# A helical minibinder against translation initiation factor IF-1

The starting design was an 83-residue helical minibinder set against the strands and loops of its target, translation initiation factor IF-1 1. All structures and binding effects described here were computed, not measured.

Target sequence: MSKEDMIELEGVVIEMLPESRFRVRLDNNMEILAYGSGKMKMHRIRVLLGDRVTVEMSPYDLTKGRINFRHPTANPGAGPRPSHHHRR

Starting design: PSIVELIPEVSGLAPLPLSAEEAARIFQEMVRLGPDFGRLSRAEKREFKKLLVMILMLLRKMGAATPEIERQFRDLFRYMAQQ

Predicted complex (target, then binder):
Amino acid sequence: MSKEDMIELEGVVIEMLPESRFRVRLDNNMEILAYGSGKMKMHRIRVLLGDRVTVEMSPYDLTKGRINFRHPTANPGAGPRPSHHHRR
Amino acid sequence: PSIVELIPEVSGLAPLPLSAEEAARIFQEMVRLGPDFGRLSRAEKREFKKLLVMILMLLRKMGAATPEIERQFRDLFRYMAQQ
Repeated sequence: MSKEDMIELEGVVIEMLPESRFRVRLDNNMEILAYGSGKMKMHRIRVLLGDRVTVEMSPYDLTKGRINFRHPTANPGAGPRPSHHHRR
Repeated sequence: PSIVELIPEVSGLAPLPLSAEEAARIFQEMVRLGPDFGRLSRAEKREFKKLLVMILMLLRKMGAATPEIERQFRDLFRYMAQQ
């Protein structure tokens, strides 16, 4: 068993769950449970619904993984800013 | 098809609903071409590993990952990790 046996899969966050957990739909349409990495928290990287992410997984346990990268969007101005409307 | 040609073919199938027979056939083709893995570029190696894992995940979900398929996956993944 080696650390270099880890694989990276890509997918999209489809649900945010408590305790820094996320449901990710992989490119094969399978869904997995993913956890935010401590390095991302330390670097203040927030993962939001709809983000494309890379999930690090062990080939020996493919039911869960760790998010280690958030892919930049083509439109960064549409990021996680909440919309404030001053209507009525 | 060569291992290089297999990558885009399998990639195009990954989002589609595959039968257990189709997924097993793809898996066996990837295993058959596995010895050529070392000839792939770094990007192609990364993609091949990703696709192999995705096909195995489908086989397991369908209950079609036989003991032989599981052994072949372990052996191939160990080989690939050394390339």

Helix 3 of the binder supplied most of the interface. Its Lys50 lay against target Leu9, Val53 against Ile7 and Leu62, and Met57 against Leu26 and Leu62. Binder Met54 rested on target Asp27 and Asn28, with a backbone hydrogen bond to the latter, while binder Leu58 and Lys61 both met target Met30.

From helix 1, Ala14 touched target Asn28. From helix 4, Phe73 sat on target Pro59, and Phe77 contacted target Asp5, Ile7 and Pro59. Each candidate made one swap in the binder and was compared with the baseline, the best design up to that point.

## Helix 4 and the target's loops

The first candidate, Phe77→Tyr, scored level with the starting design and was not kept. The ring retained its contacts with target Asp5, Ile7 and Pro59, and the new hydroxyl hydrogen-bonded to the backbone of Asp5 and Met6. Polar groups give up bonds to water when they pair with each other, which may explain the lack of net gain.

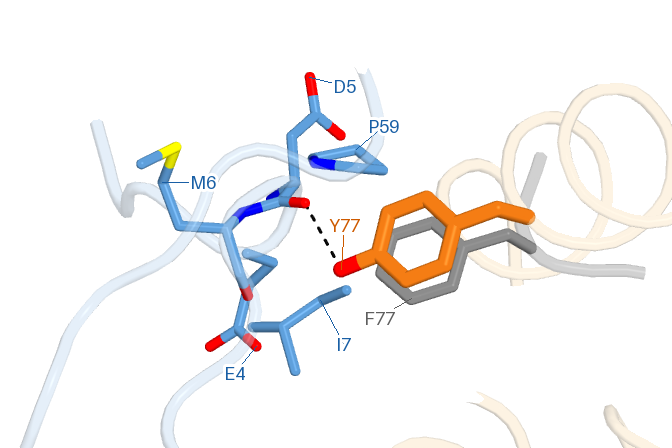
Phe77→Tyr, with the old side chain in gray, the new one in orange, and target Glu4, Asp5, Met6, Ile7 and Pro59 in blue. Each close-up shows one of several predicted models, with close polar atoms joined by dashes; the text follows the consensus of the predictions, so the two can differ.

Phe73→Tyr was predicted to boost binding, and this candidate became the baseline. Tyrosine lay on target Pro59 as phenylalanine had, and added a hydrogen bond to that residue's backbone. Elsewhere, binder Met54 gained contact with target Leu9, and binder Phe77 drew away from target Asp5. A ring that engaged the Pro59 loop more fully was a plausible source of the gain.

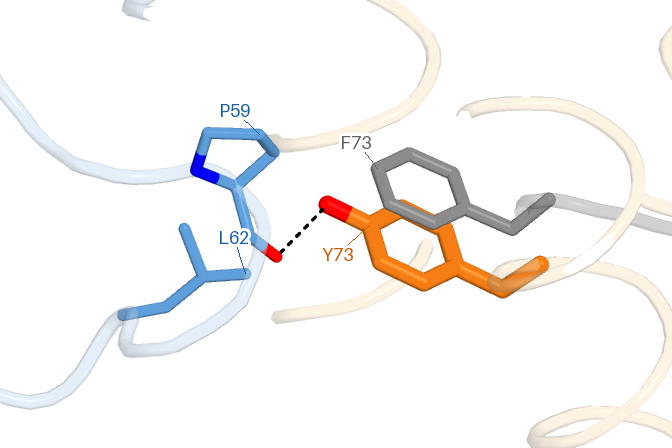
Phe73→Tyr beside target Pro59 and Leu62.

Phe77→Asp ranked far lower than the new baseline. The ring had covered target Ile7 and Pro59, whereas aspartate lay against target Asp5, bringing two negative charges together. Binder Tyr73 also lost its hydrogen bond to the backbone of target Pro59, although binder Arg60 formed one there. Repulsion and lost nonpolar contact probably both contributed.

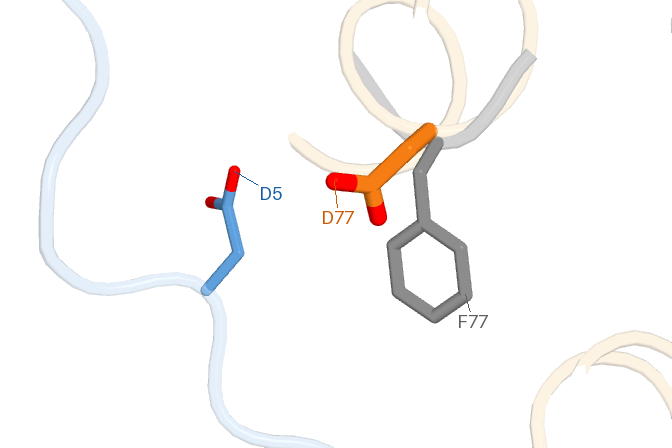
Phe77→Asp near target Asp5, with the old binder laid onto the new pose.

With Ala81→Arg, the ranking hardly moved, and alanine stayed. Alanine had only grazed target Asp5, while arginine lay against it, formed a salt bridge with it and hydrogen-bonded to target Tyr60. The cost of ordering a long, well-hydrated side chain may have offset these contacts.

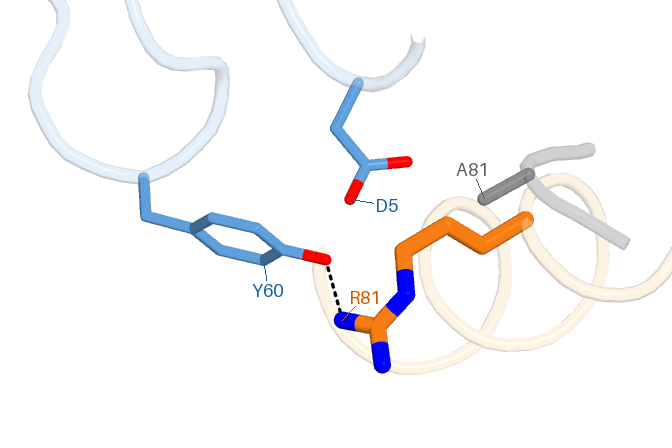
Ala81→Arg with target Asp5 and Tyr60.

## Helix 3 beside target Leu62

Arg60→Leu scored about the same as the baseline and was set aside. Both side chains made only glancing contact with target Leu62, though binder Leu56 now settled against it. A nonpolar side chain apparently had little to offer from a position so marginal to the interface.

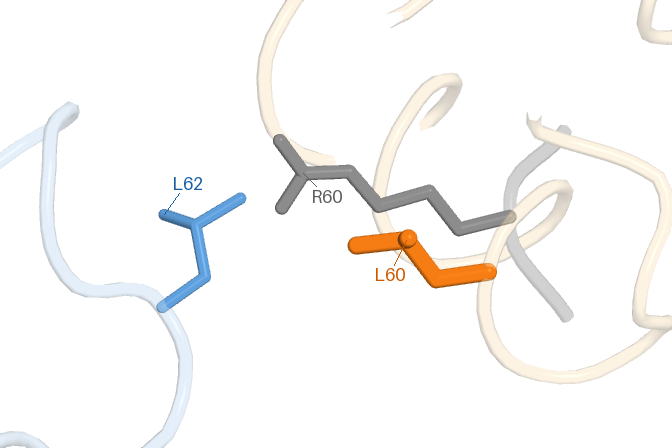
Arg60→Leu near target Leu62.

Leu56→Ser likewise left predicted binding about where it was, so the baseline stood. Serine skimmed target Leu62 just as leucine had, and binder Arg60 came into closer contact with that residue. With so little contact to begin with, there was probably little for a small polar side chain to lose.

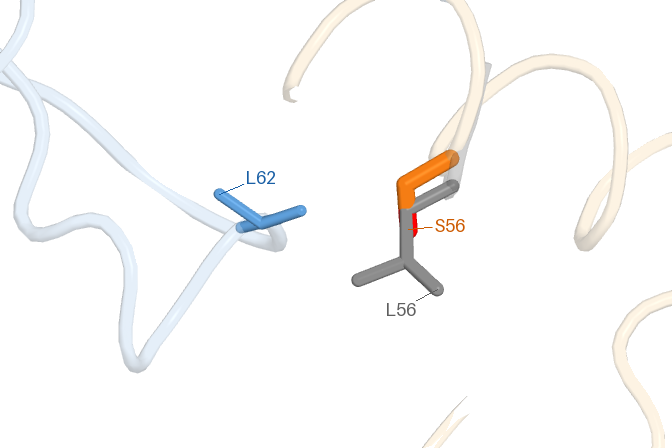
Leu56→Ser near target Leu62.

## Helix 4 over target Pro59

Tyr73→Met was predicted to diminish binding sharply. Tyrosine had both covered target Pro59 and bonded to its backbone, but methionine found no lasting contact with the target. Binder Met54 also lost its contact with target Leu9. Nonpolar character alone seemed insufficient here, perhaps because a flexible chain lacks the flat face that an aromatic ring offers to proline.

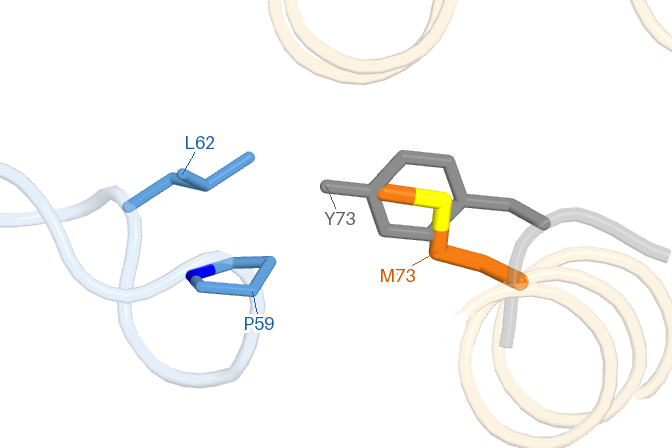
Tyr73→Met with target Pro59 and Leu62.

The candidate carrying Phe77→Ser scored below the baseline. Serine gave up the ring's contacts with target Ile7 and Pro59 and merely brushed Tyr60. The drop was milder than with aspartate, suggesting that losing the ring carried one cost and placing a negative charge beside target Asp5 added another.

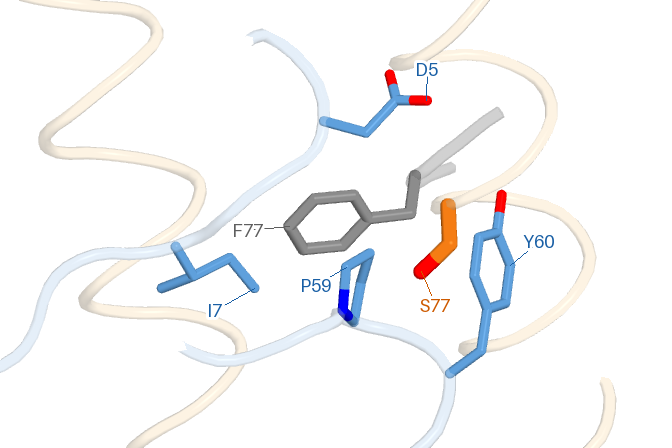
Phe77→Ser among target Asp5, Ile7, Pro59 and Tyr60.

Tyr73→Gln ranked far worse than the baseline. Glutamine can donate hydrogen bonds, yet it did not reproduce tyrosine's bond to the backbone of target Pro59 and scarcely reached that residue. Together with the methionine result, this pointed to the aromatic ring as the important feature at position 73.

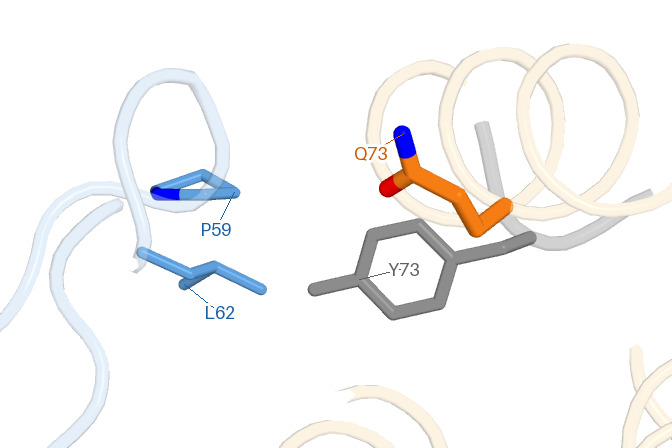
Tyr73→Gln beside target Pro59 and Leu62.

## Helix 1 and its adjoining loop

Ala14→Ile ranked higher and was carried into the baseline. Alanine by then made only faint contact with target Asn28, whereas isoleucine rested against it. Binder Leu58 gained contact with the same asparagine. The larger, branched side chain probably filled space beside this target loop, since even a polar residue offers surface for close packing.

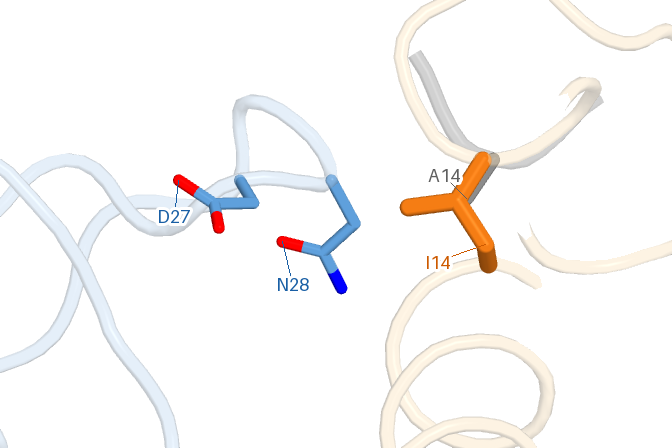
Ala14→Ile next to target Asp27 and Asn28.

Pro15→Gly made no appreciable difference to the ranking, and proline was retained. Both residues formed a backbone hydrogen bond to target Asn29. Because that bond used the binder's main chain, it could presumably survive the exchange of a rigid residue for a very flexible one.

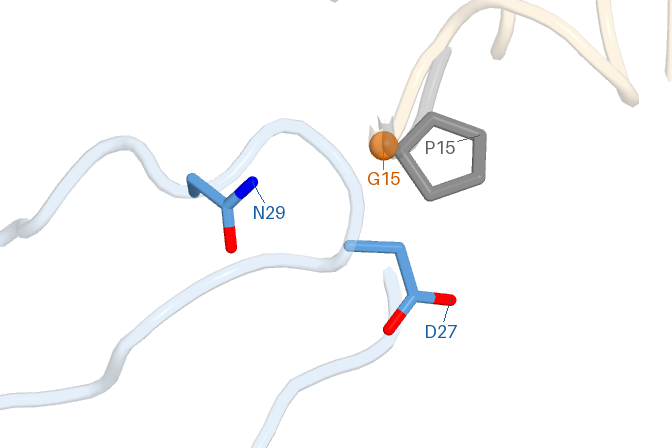
Pro15→Gly with target Asp27 and Asn29.

## Along helix 3

Swapping binder Met57→Phe gave a candidate that scored far below the baseline. Methionine had spanned target Leu26, Met30 and Leu62. Phenylalanine kept Met30 and reached Ile32, but let go of both leucines. The backbone hydrogen bonds from binder Pro15 to target Asn29 and from binder Met54 to target Asn28 disappeared, as did binder Leu58's contact with Asn28. The rigid ring probably could not follow a surface that methionine had bent to fit, and so displaced its neighbours.

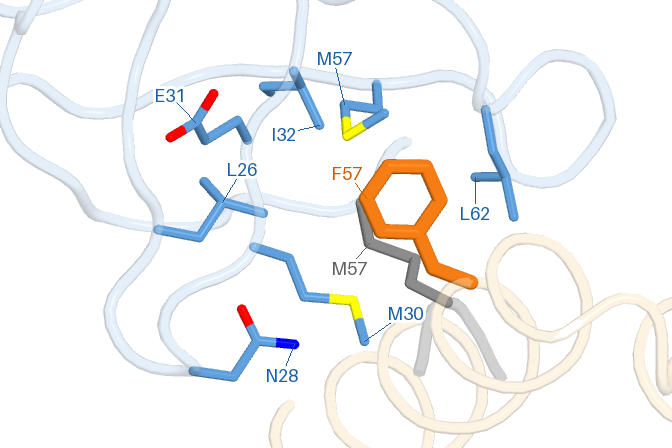
Binder Met57→Phe amid target residues including Leu26, Asn28, Met30, Ile32 and Leu62.

Glu47→Gln ranked alongside the baseline and was not adopted. Neither residue held a persistent contact with the target, which was consistent with the negative charge here mattering little.

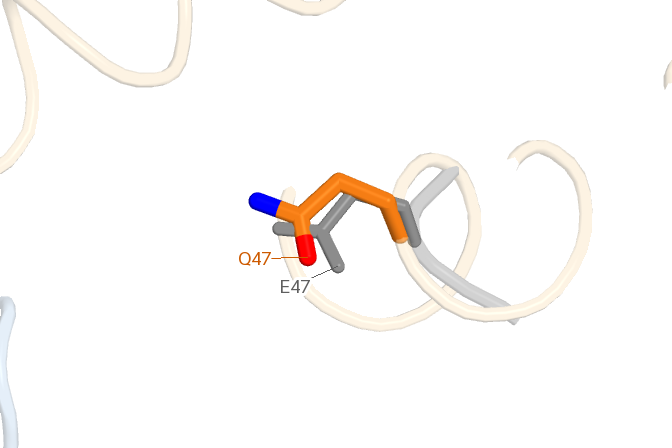
Glu47→Gln, with no target residue close enough to be drawn.

## Around target Pro59 and Met30

Tyr73→Trp scored on a par with the baseline, which kept its tyrosine. Tryptophan lay on target Pro59 without the backbone hydrogen bond. Meanwhile, binder Lys50 gained a salt bridge with target Glu10, and binder Phe77 regained contact with target Asp5. The hydrogen bond therefore looked replaceable, with the broader ring or the added contacts perhaps making up for it.

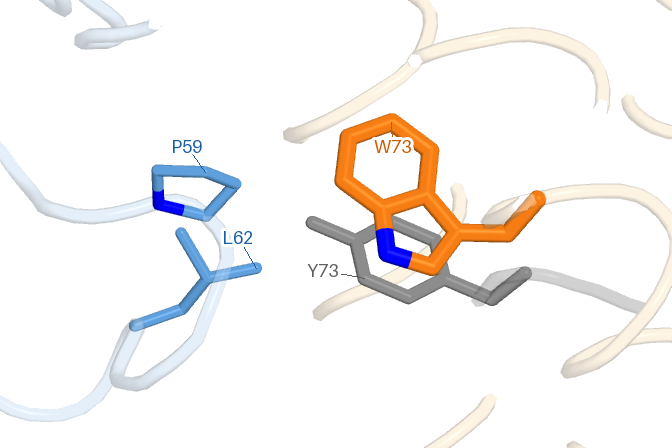
Tyr73→Trp with target Pro59 and Leu62.

Leu58→Pro scored above the baseline and was carried forward. Leucine had contacted target Asn28 and Met30, while proline kept only Met30, so the contacts did not explain the gain. Proline lacks a backbone amide hydrogen and usually strains a helix. It may have adjusted the shape of helix 3 favorably, but that remained conjecture.

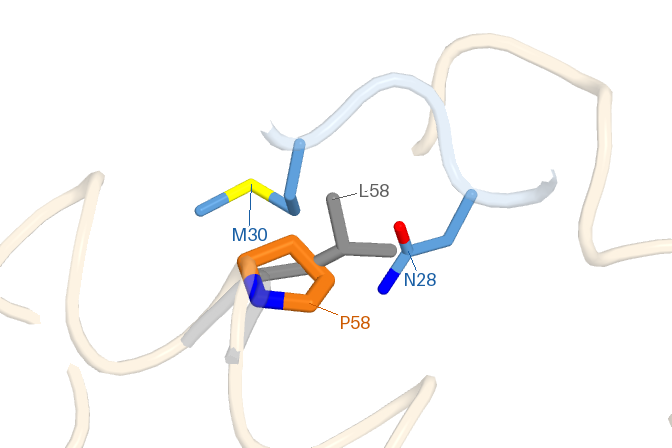
Leu58→Pro beside target Asn28 and Met30.

For Phe77→Trp, predicted binding was essentially unchanged, and phenylalanine remained. Tryptophan preserved the contacts with target Ile7 and Pro59 and extended to Tyr60. As with tyrosine earlier, covering the isoleucine and proline seemed to be what counted, and further reach added little.

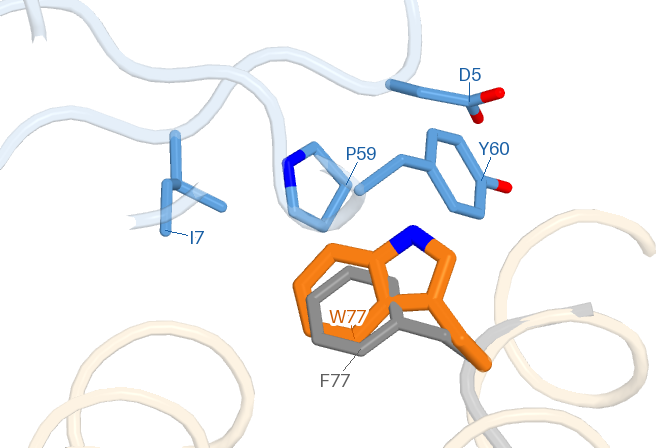
Phe77→Trp among target Asp5, Ile7, Pro59 and Tyr60.

Lys61→Gln ranked about even with the baseline and was not taken up. Both side chains leaned on target Met30. That contact probably came from the methylene groups the two have in common, with little need for lysine's charge.

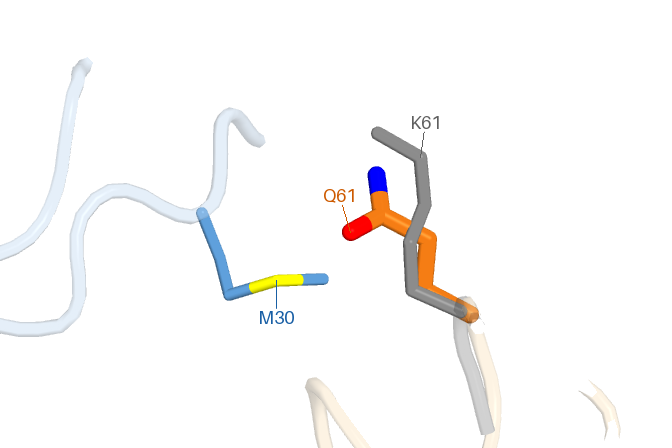
Lys61→Gln next to target Met30.

## The interface as a whole

The best design combined Phe73→Tyr, Ala14→Ile and Leu58→Pro. It ranked far higher than the starting design, and its interface was predicted with confidence.

Final design: PSIVELIPEVSGLIPLPLSAEEAARIFQEMVRLGPDFGRLSRAEKREFKKLLVMILMPLRKMGAATPEIERQYRDLFRYMAQQ

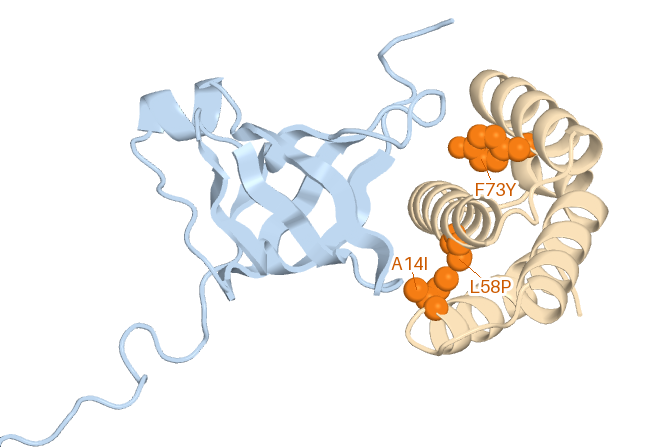
The whole final complex, with the target in pale blue, the binder in pale orange, and the side chains that differ from the start as orange spheres.

The predictions favored a binder that covered the target's nonpolar patch of Ile7, Leu9, Leu26, Met30 and Leu62 with helix 3. Binder Lys50, Val53 and Met54 took part but were never varied. At binder position 57, flexible methionine was strongly preferred to phenylalanine. Proline outranked leucine at 58 for unclear reasons, and lysine or glutamine served at 61. Against target Asn28, binder position 14 did better with isoleucine than with alanine.

On helix 4, the predictions favored two aromatic rings around target Pro59: tyrosine or tryptophan at binder position 73, and phenylalanine, tyrosine or tryptophan at 77. Binder positions 15, 47, 56, 60 and 81 each tolerated the one swap tried, and extra polar contacts near target Asp5 brought no clear benefit. The choices to avoid, by these predictions, were a non-aromatic residue at 73 or 77, a negative charge facing target Asp5, and a rigid ring in place of binder Met57.